Mutating a minibinder against a DUF1579 domain protein

The starting design is a helical minibinder of 70 residues, set against a DUF1579 domain-containing protein from the Terrabacteria group.

Target sequence: MIGASAGALGIGAAALSPMTALAADSAGVVGTWDVQITDLSTPGGPATFEGVTTFAPGGVVVSMDSNGPSTGIGSWAKKPGHAFVGRFIQFGFDPQGTSKVVVSVSGKMSEEDSIAGTFTYKVYDLKGHVIFGDGNGTFTGKRFSAA

Starting binder sequence: KKINTSPAWNNFQRADISTKRKKIIAIMREYLGEVETEEDEERAAAELAGMSEDELTAKMTELLRRAAAQ

Co-folded model of the target and the binder:
Amino acid sequence: MIGASAGALGIGAAALSPMTALAADSAGVVGTWDVQITDLSTPGGPATFEGVTTFAPGGVVVSMDSNGPSTGIGSWAKKPGHAFVGRFIQFGFDPQGTSKVVVSVSGKMSEEDSIAGTFTYKVYDLKGHVIFGDGNGTFTGKRFSAA
Amino acid sequence: KKINTSPAWNNFQRADISTKRKKIIAIMREYLGEVETEEDEERAAAELAGMSEDELTAKMTELLRRAAAQ
């Protein structure tokens, strides 16, 4: 049995685990978050639902929620004190047709594993007219890690 | 009073049948002025209790159309 060792010998670069280095690189707001959302402006009173939001390096945000719209795609930026802002577009659907929803978020990360904040939104028809301008709500979230 | 029809519709679609009836009454009261007294609410609830889920869906579709047209 010659050279059948698991190849552990001579791997000096392996002294630092790739998972440890990757985890350090994903610290901060960058990453994926499992989010609880409360829309305070829904007809008939507040509605709650779940979402998933990824803040990517380079200022791209992708957000999905369980309340029926398309995936939201947009931009985000870091702010001092582990705060962040973002804006994204998603499309809403109902028997009256398709609408464009522009969502603005403002929030903070705490404990490296939690976020909380507020959002506002405006709803446009596809000709660009505002059909509802007073959307607002809150969110909380927990980091959704690969492991 | 302006109404955001998409979340109203989505929340309605996800709701169980008893909640669907409550949401219909809320639109009638908040946006259309069709439920103002306790007697109005009892009458509306009785009518809605006799509707299937498909009938409630058709009702909500029309209510949202009317509310959006204001």

The binder's opening loop and first helix make most of the contacts. Its Asn4 reaches target Tyr121 and Phe132, Thr5 and Ser6 hydrogen bond around target Asp94, and Asn10, Asn11 and Arg14 gather at target Ser66 and Asn67. Its second helix meets target Pro43 and Gly44, and its fourth meets target Pro95 and Gln96. Every structure and outcome here is computed, not measured.

Would asparagine 4 to alanine, proline 7 to methionine and threonine 61 to isoleucine strengthen predicted binding? In the loop, Asn4 hydrogen bonds to target Tyr121, while the helical Pro7 and Thr61 rest on target Thr42 and Pro95. Yes, it is predicted to strengthen, and this becomes the current lead. Ala4 loses the bond but keeps target Phe132, Met7 reaches target Val101 and Tyr121, and Ile61 stays on Pro95. Added nonpolar contact may explain the gain, though no mutation can claim it alone.

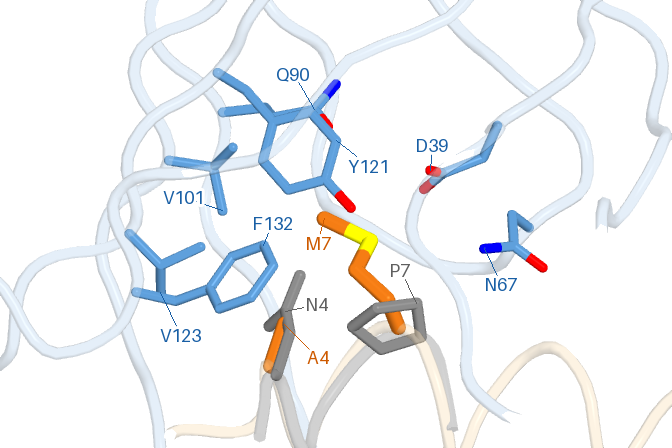
Proline 7 to methionine and asparagine 4 to alanine near target Val101, Tyr121 and Phe132, with old side chains gray, new ones orange and target residues blue. Here and below, any dashes link polar atoms that lie close in one sampled model; only those that persist from model to model count as bonds in the text.

How would lysine 2 to tyrosine, tyrosine 31 to tryptophan and arginine 65 to glutamate fare? The old residues lie against target Ile131, Pro43 and Gln96, respectively. The prediction is far worse than the current lead. No reliable pose emerges, so contacts cannot say whether the larger rings or the reversed charge matter.

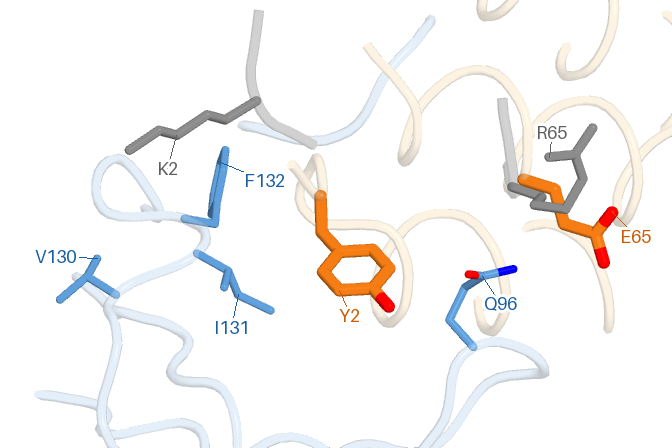
Lysine 2 to tyrosine and arginine 65 to glutamate, overlaid on the earlier pose, near target Gln96 and Ile131.

How does alanine 4 to asparagine affect the predicted favourability of binding? Ala4 sits against target Phe132. Favourability drops sharply, and the model cannot place the binder with confidence. Since asparagine fitted in the starting design, its surroundings probably matter: it may now compete with the binder's Met7 for room at target Tyr121.

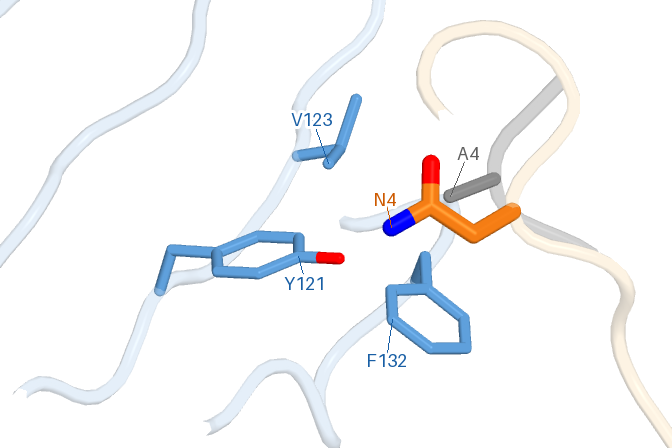
Alanine 4 to asparagine, overlaid on the earlier pose, near target Tyr121, Val123 and Phe132.

Do alanine 4 to glycine, tryptophan 9 to methionine and arginine 14 to leucine raise predicted binding? Ala4 touches target Phe132, Trp9 covers target Asp94 and Pro95, and Arg14 hydrogen bonds to target Asn67 and the Thr48 backbone. They don't; they lower it. The binder shifts, with Gly4 grazing Asp94, Met9 finding no lasting partner and Leu14 meeting target Phe49. New hydrogen bonds from binder residues 3, 5 and 6 apparently cannot repay the lost ring and arginine bonds.

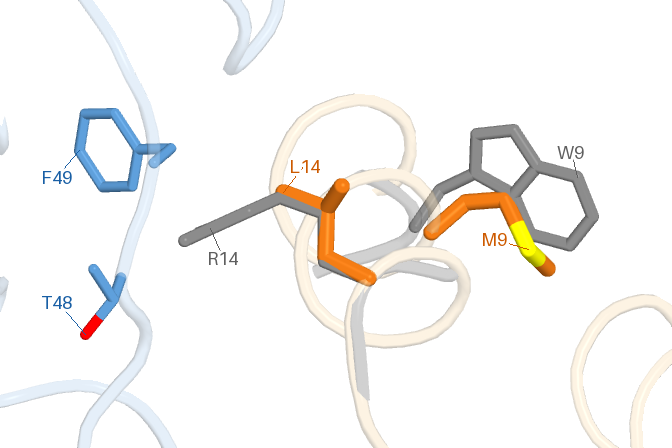
Arginine 14 to leucine and tryptophan 9 to methionine, with the old binder overlaid on the new pose, near target Thr48 and Phe49.

Is the tryptophan 9 to tyrosine variant expected to bind more tightly or more loosely? Trp9, in the first helix, lies over target Asp94 and Pro95. Neither; it is predicted to bind about as well, and the current lead stays. Tyr9 covers the same residues, suggesting that either flat ring suits the proline. The binder's Asn10 trades its backbone partner from target Asn67 to Phe93.

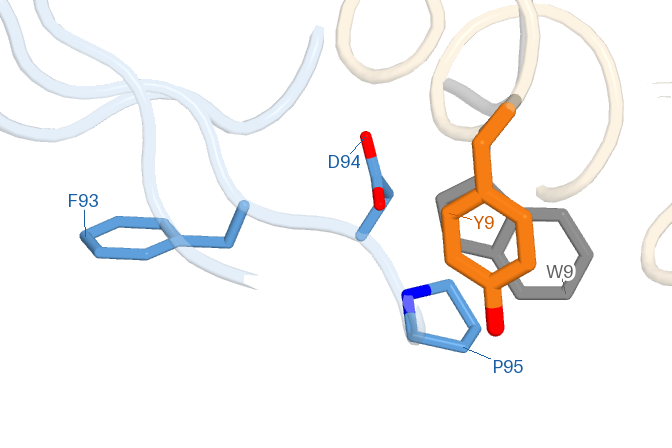
Tryptophan 9 to tyrosine near target Phe93, Asp94 and Pro95.

How do isoleucine 3 to leucine, tryptophan 9 to methionine and tyrosine 31 to glutamate rate? Ile3 brushes target Pro43, Ile131 and Phe132, while Trp9 and Tyr31 lean on target Pro95 and Pro43. They are most likely very harmful to predicted binding. The pose becomes uncertain, plausibly because both target prolines lose an aromatic partner.

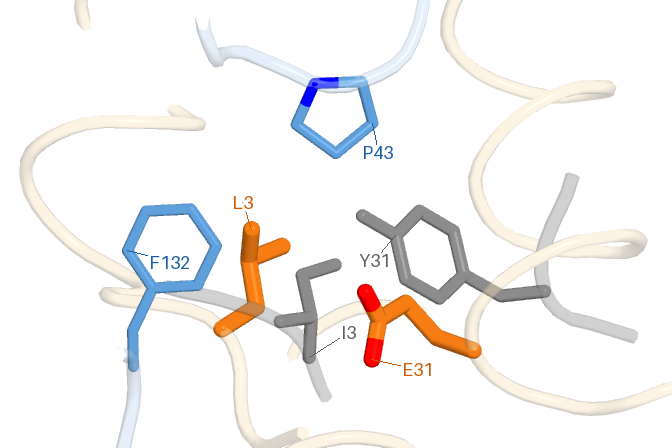
Isoleucine 3 to leucine and tyrosine 31 to glutamate near target Pro43 and Phe132.

Would methionine 7 to phenylalanine, arginine 14 to tyrosine and glutamate 30 to serine strengthen predicted binding? Met7 contacts target Val101 and Tyr121, Arg14 bonds to target Thr48 and Asn67, and Glu30 touches target Pro43 and bonds to the Gly44 backbone. No, it is predicted to weaken greatly, with no dependable pose. Rigid rings may fit poorly where flexible chains lay, and serine may fall short of Gly44.

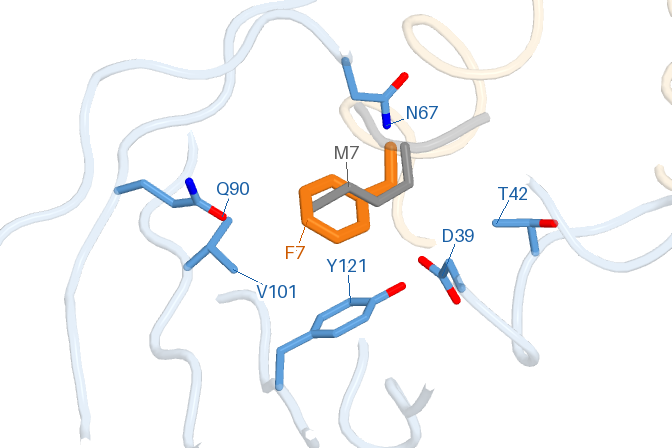
Methionine 7 to phenylalanine near target Val101 and Tyr121.

How would alanine 4 to tyrosine, serine 6 to methionine and asparagine 10 to glutamine fare? Ala4 meets target Phe132, Ser6 nestles against target Gly92, Phe93 and Asp94, and Asn10 bonds to the backbone of target Asn67. They are predicted to do far worse than the current lead, and the placement is unreliable. Each side chain grows, so crowding is a reasonable guess.

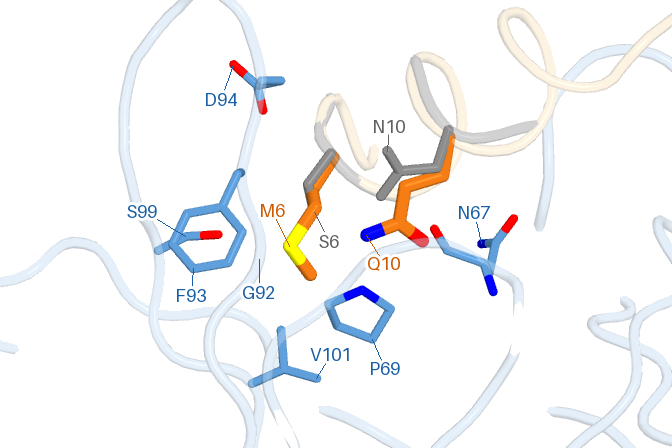
Serine 6 to methionine and asparagine 10 to glutamine, overlaid on the earlier pose, near target Asn67, Gly92 and Asp94.

What do alanine 8 to methionine, asparagine 11 to valine and alanine 26 to asparagine do to predicted favourability? Ala8 rests on target Pro43, Asn11 touches target Ala47 and bonds to Asn67, and Ala26 skims target Pro43 and Gly44. It falls steeply, leaving no trustworthy pose. Valine cannot make asparagine's side-chain hydrogen bond, and methionine may crowd Pro43.

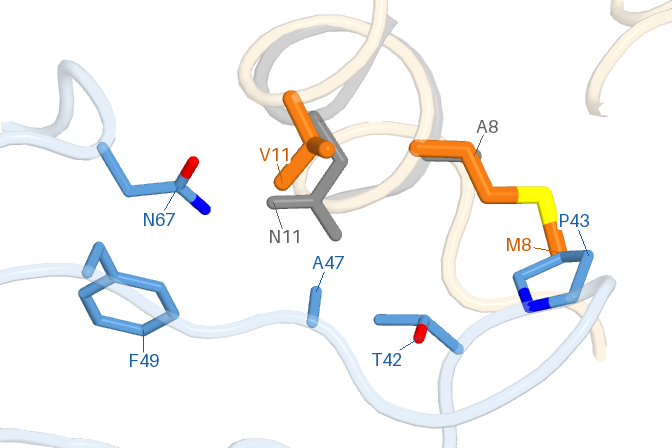
Asparagine 11 to valine and alanine 8 to methionine, overlaid on the earlier pose, near target Pro43, Ala47 and Asn67.

Do alanine 4 to glutamate, alanine 8 to isoleucine and glutamate 30 to tyrosine raise predicted binding? The alanines touch target Phe132 and Pro43, and Glu30 bonds to the backbone of target Gly44. They don't; they lower it greatly, and the binder finds no settled position. Charge beside Phe132 or bulk around Pro43 could be responsible.

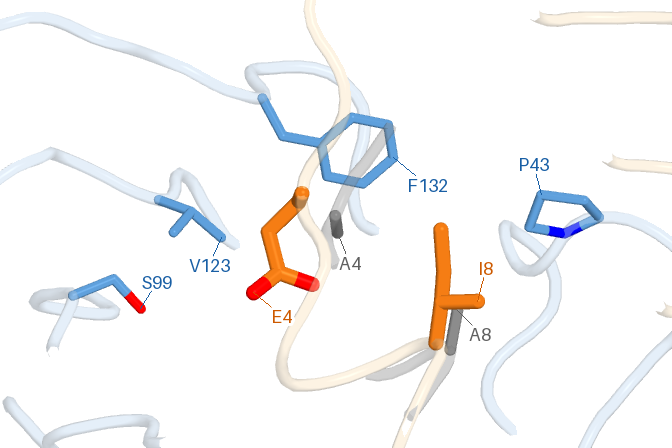
Alanine 4 to glutamate and alanine 8 to isoleucine near target Pro43 and Phe132.

Is the serine 6 to valine variant expected to bind more tightly or more loosely? Ser6, early in the first helix, adjoins target Gly92, Phe93 and Asp94. It is predicted to bind more tightly and becomes the current lead. Val6 keeps Gly92 and the backbone hydrogen bond to Asp94 while reaching target Val123, and the binder's Thr5 and Ala68 gain contact with target Gln96. A compact nonpolar side chain seems to fill this spot better.

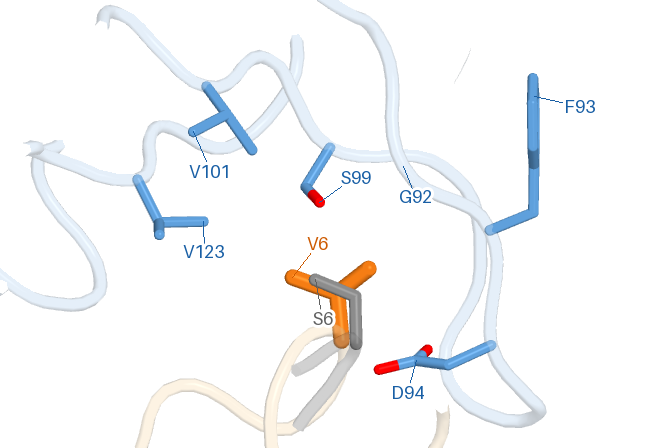
Serine 6 to valine near target Gly92, Asp94 and Val123.

How do methionine 7 to leucine, tyrosine 31 to glutamine and arginine 65 to methionine rate? Met7 contacts target Val101 and Tyr121, Tyr31 lies on target Pro43, and Arg65 grazes target Gln96. They are most likely very harmful to predicted binding. Without a credible pose the cause is unclear, though Pro43 again loses its tyrosine partner.

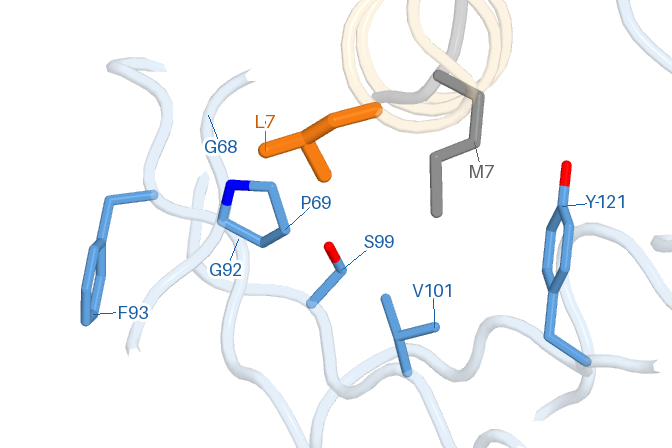
Methionine 7 to leucine near target Val101 and Tyr121.

Would arginine 14 to methionine, isoleucine 27 to valine and glutamate 30 to lysine strengthen predicted binding? Arg14 now bonds to the backbone of target Ser66, Ile27 presses on target Pro43, and Glu30 brushes target Pro43 and Gly44. No, it is predicted to weaken greatly. Met14 lies against target Phe49 and Asn67, Val27 hardly reaches Pro43, and Lys30 holds no lasting contact. The lost hydrogen bond and looser fit around Pro43 may both contribute.

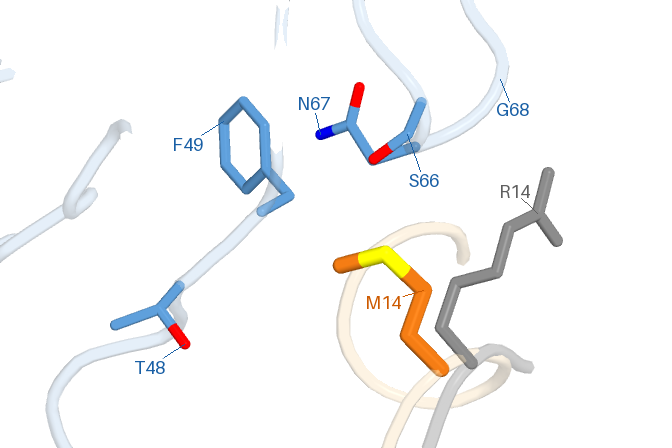
Arginine 14 to methionine near target Phe49, Ser66 and Asn67.

How would lysine 2 to arginine, alanine 4 to valine and alanine 26 to glycine fare? Lys2 and Ala4 touch target Ile131 and Phe132, and Ala26 skims target Pro43 and Gly44. The prediction is far worse than the current lead, with the pose in doubt. Branched valine may crowd its site, and glycine may loosen the second helix.

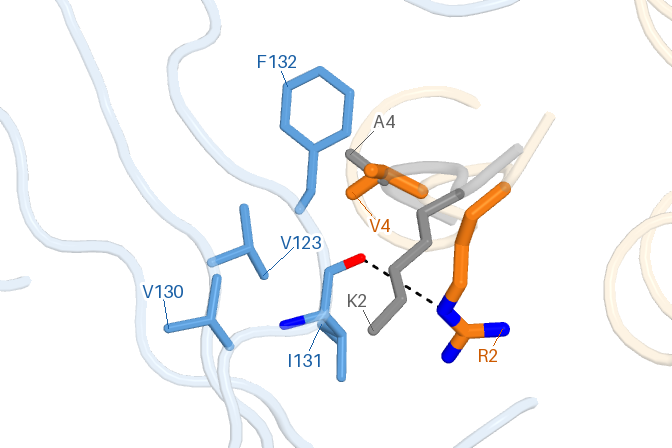
Alanine 4 to valine and lysine 2 to arginine near target Ile131 and Phe132.

How do lysine 23 to phenylalanine, alanine 26 to arginine and arginine 65 to histidine affect predicted favourability? Lys23 and Ala26 lightly touch the target loop around Pro43, and Arg65 lightly touches target Gln96. Favourability goes down. Yet Phe23 settles on target Pro43 and Gly44, Arg26 bonds to the Gly44 backbone, and His65 meets target Pro95 and bonds to Gln96. These added contacts do not explain the decline.

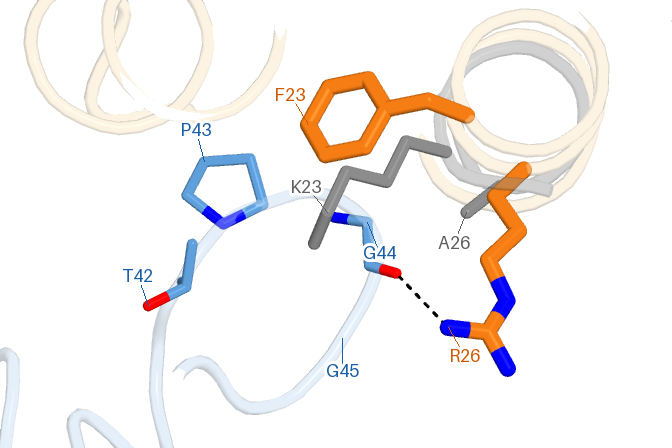
Alanine 26 to arginine and lysine 23 to phenylalanine near target Pro43 and Gly44.

Do alanine 4 to asparagine, threonine 5 to phenylalanine and methionine 7 to glycine raise predicted binding? Ala4 touches target Phe132, Thr5 bonds to target Asp94 and touches Gln96, and Met7 contacts target Val101 and Tyr121. They do, and this becomes the current lead. Asn4 keeps Phe132 and bonds to Tyr121 and the backbone of target Ser41. Phe5 spreads over target Asp94, Pro95 and Gln96, while Gly7 just brushes target Thr42 and Val6 loses its backbone bond to Asp94. Removing methionine may free the room asparagine needs, though no mutation is isolated here.

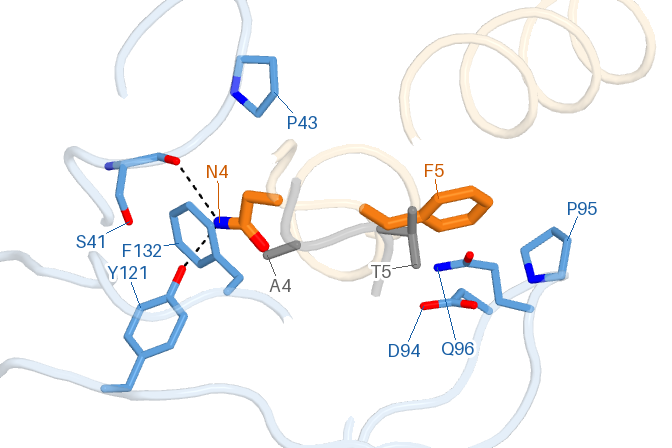
Alanine 4 to asparagine and threonine 5 to phenylalanine near target Ser41, Pro95 and Tyr121.

Is a variant with asparagine 11 to tryptophan, glutamate 30 to tyrosine and arginine 65 to methionine expected to bind more tightly or more loosely? Asn11 sits against target Thr42 and Ala47, Glu30 bonds to the backbone of target Gly44, and Arg65 grazes target Pro95. It is predicted to bind far more loosely, with no convincing pose. The large rings may not fit beside this target loop.

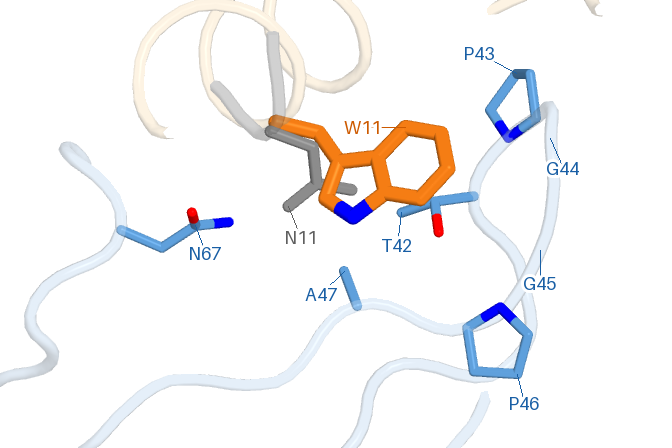
Asparagine 11 to tryptophan, overlaid on the earlier pose, near target Thr42, Ala47 and Asn67.

The best design overall is therefore the lead carrying Phe5, Val6, Gly7 and Ile61, with Asn4 restored. It has a confidently modelled interface and is predicted to bind far better than the start.

Final binder sequence: KKINFVGAWNNFQRADISTKRKKIIAIMREYLGEVETEEDEERAAAELAGMSEDELTAKMIELLRRAAAQ

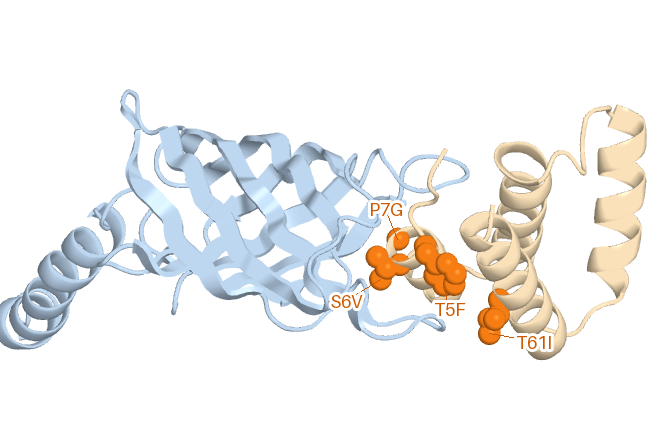
The whole final complex, with the target pale blue, the binder pale orange and side chains that differ from the start as orange spheres.

What does this target want? The predictions favor compact, nonpolar valine at binder position 6, against target Gly92 and Val123. Around target Pro95 they favor tryptophan or tyrosine at 9, with Phe5 and Ile61 in the best combination. Binder positions 4 and 7 seem coupled at target Tyr121, accepting alanine with methionine, or asparagine with a small neighbor.

The predictions also favor keeping the binder's polar Asn10 and Arg14 at target Ser66 and Asn67, and its Ala8, Asn11, Ile27, Glu30 and Tyr31 around the target's Pro43 loop. The evidence here is weaker, since these residues changed only in groups. Changes to avoid include asparagine at 4 alongside methionine at 7 and, more tentatively, bulk at 4, 8 or 11 and loss of the ring at 9 or 31. Extra contacts at the edge of the interface do not guarantee a better prediction.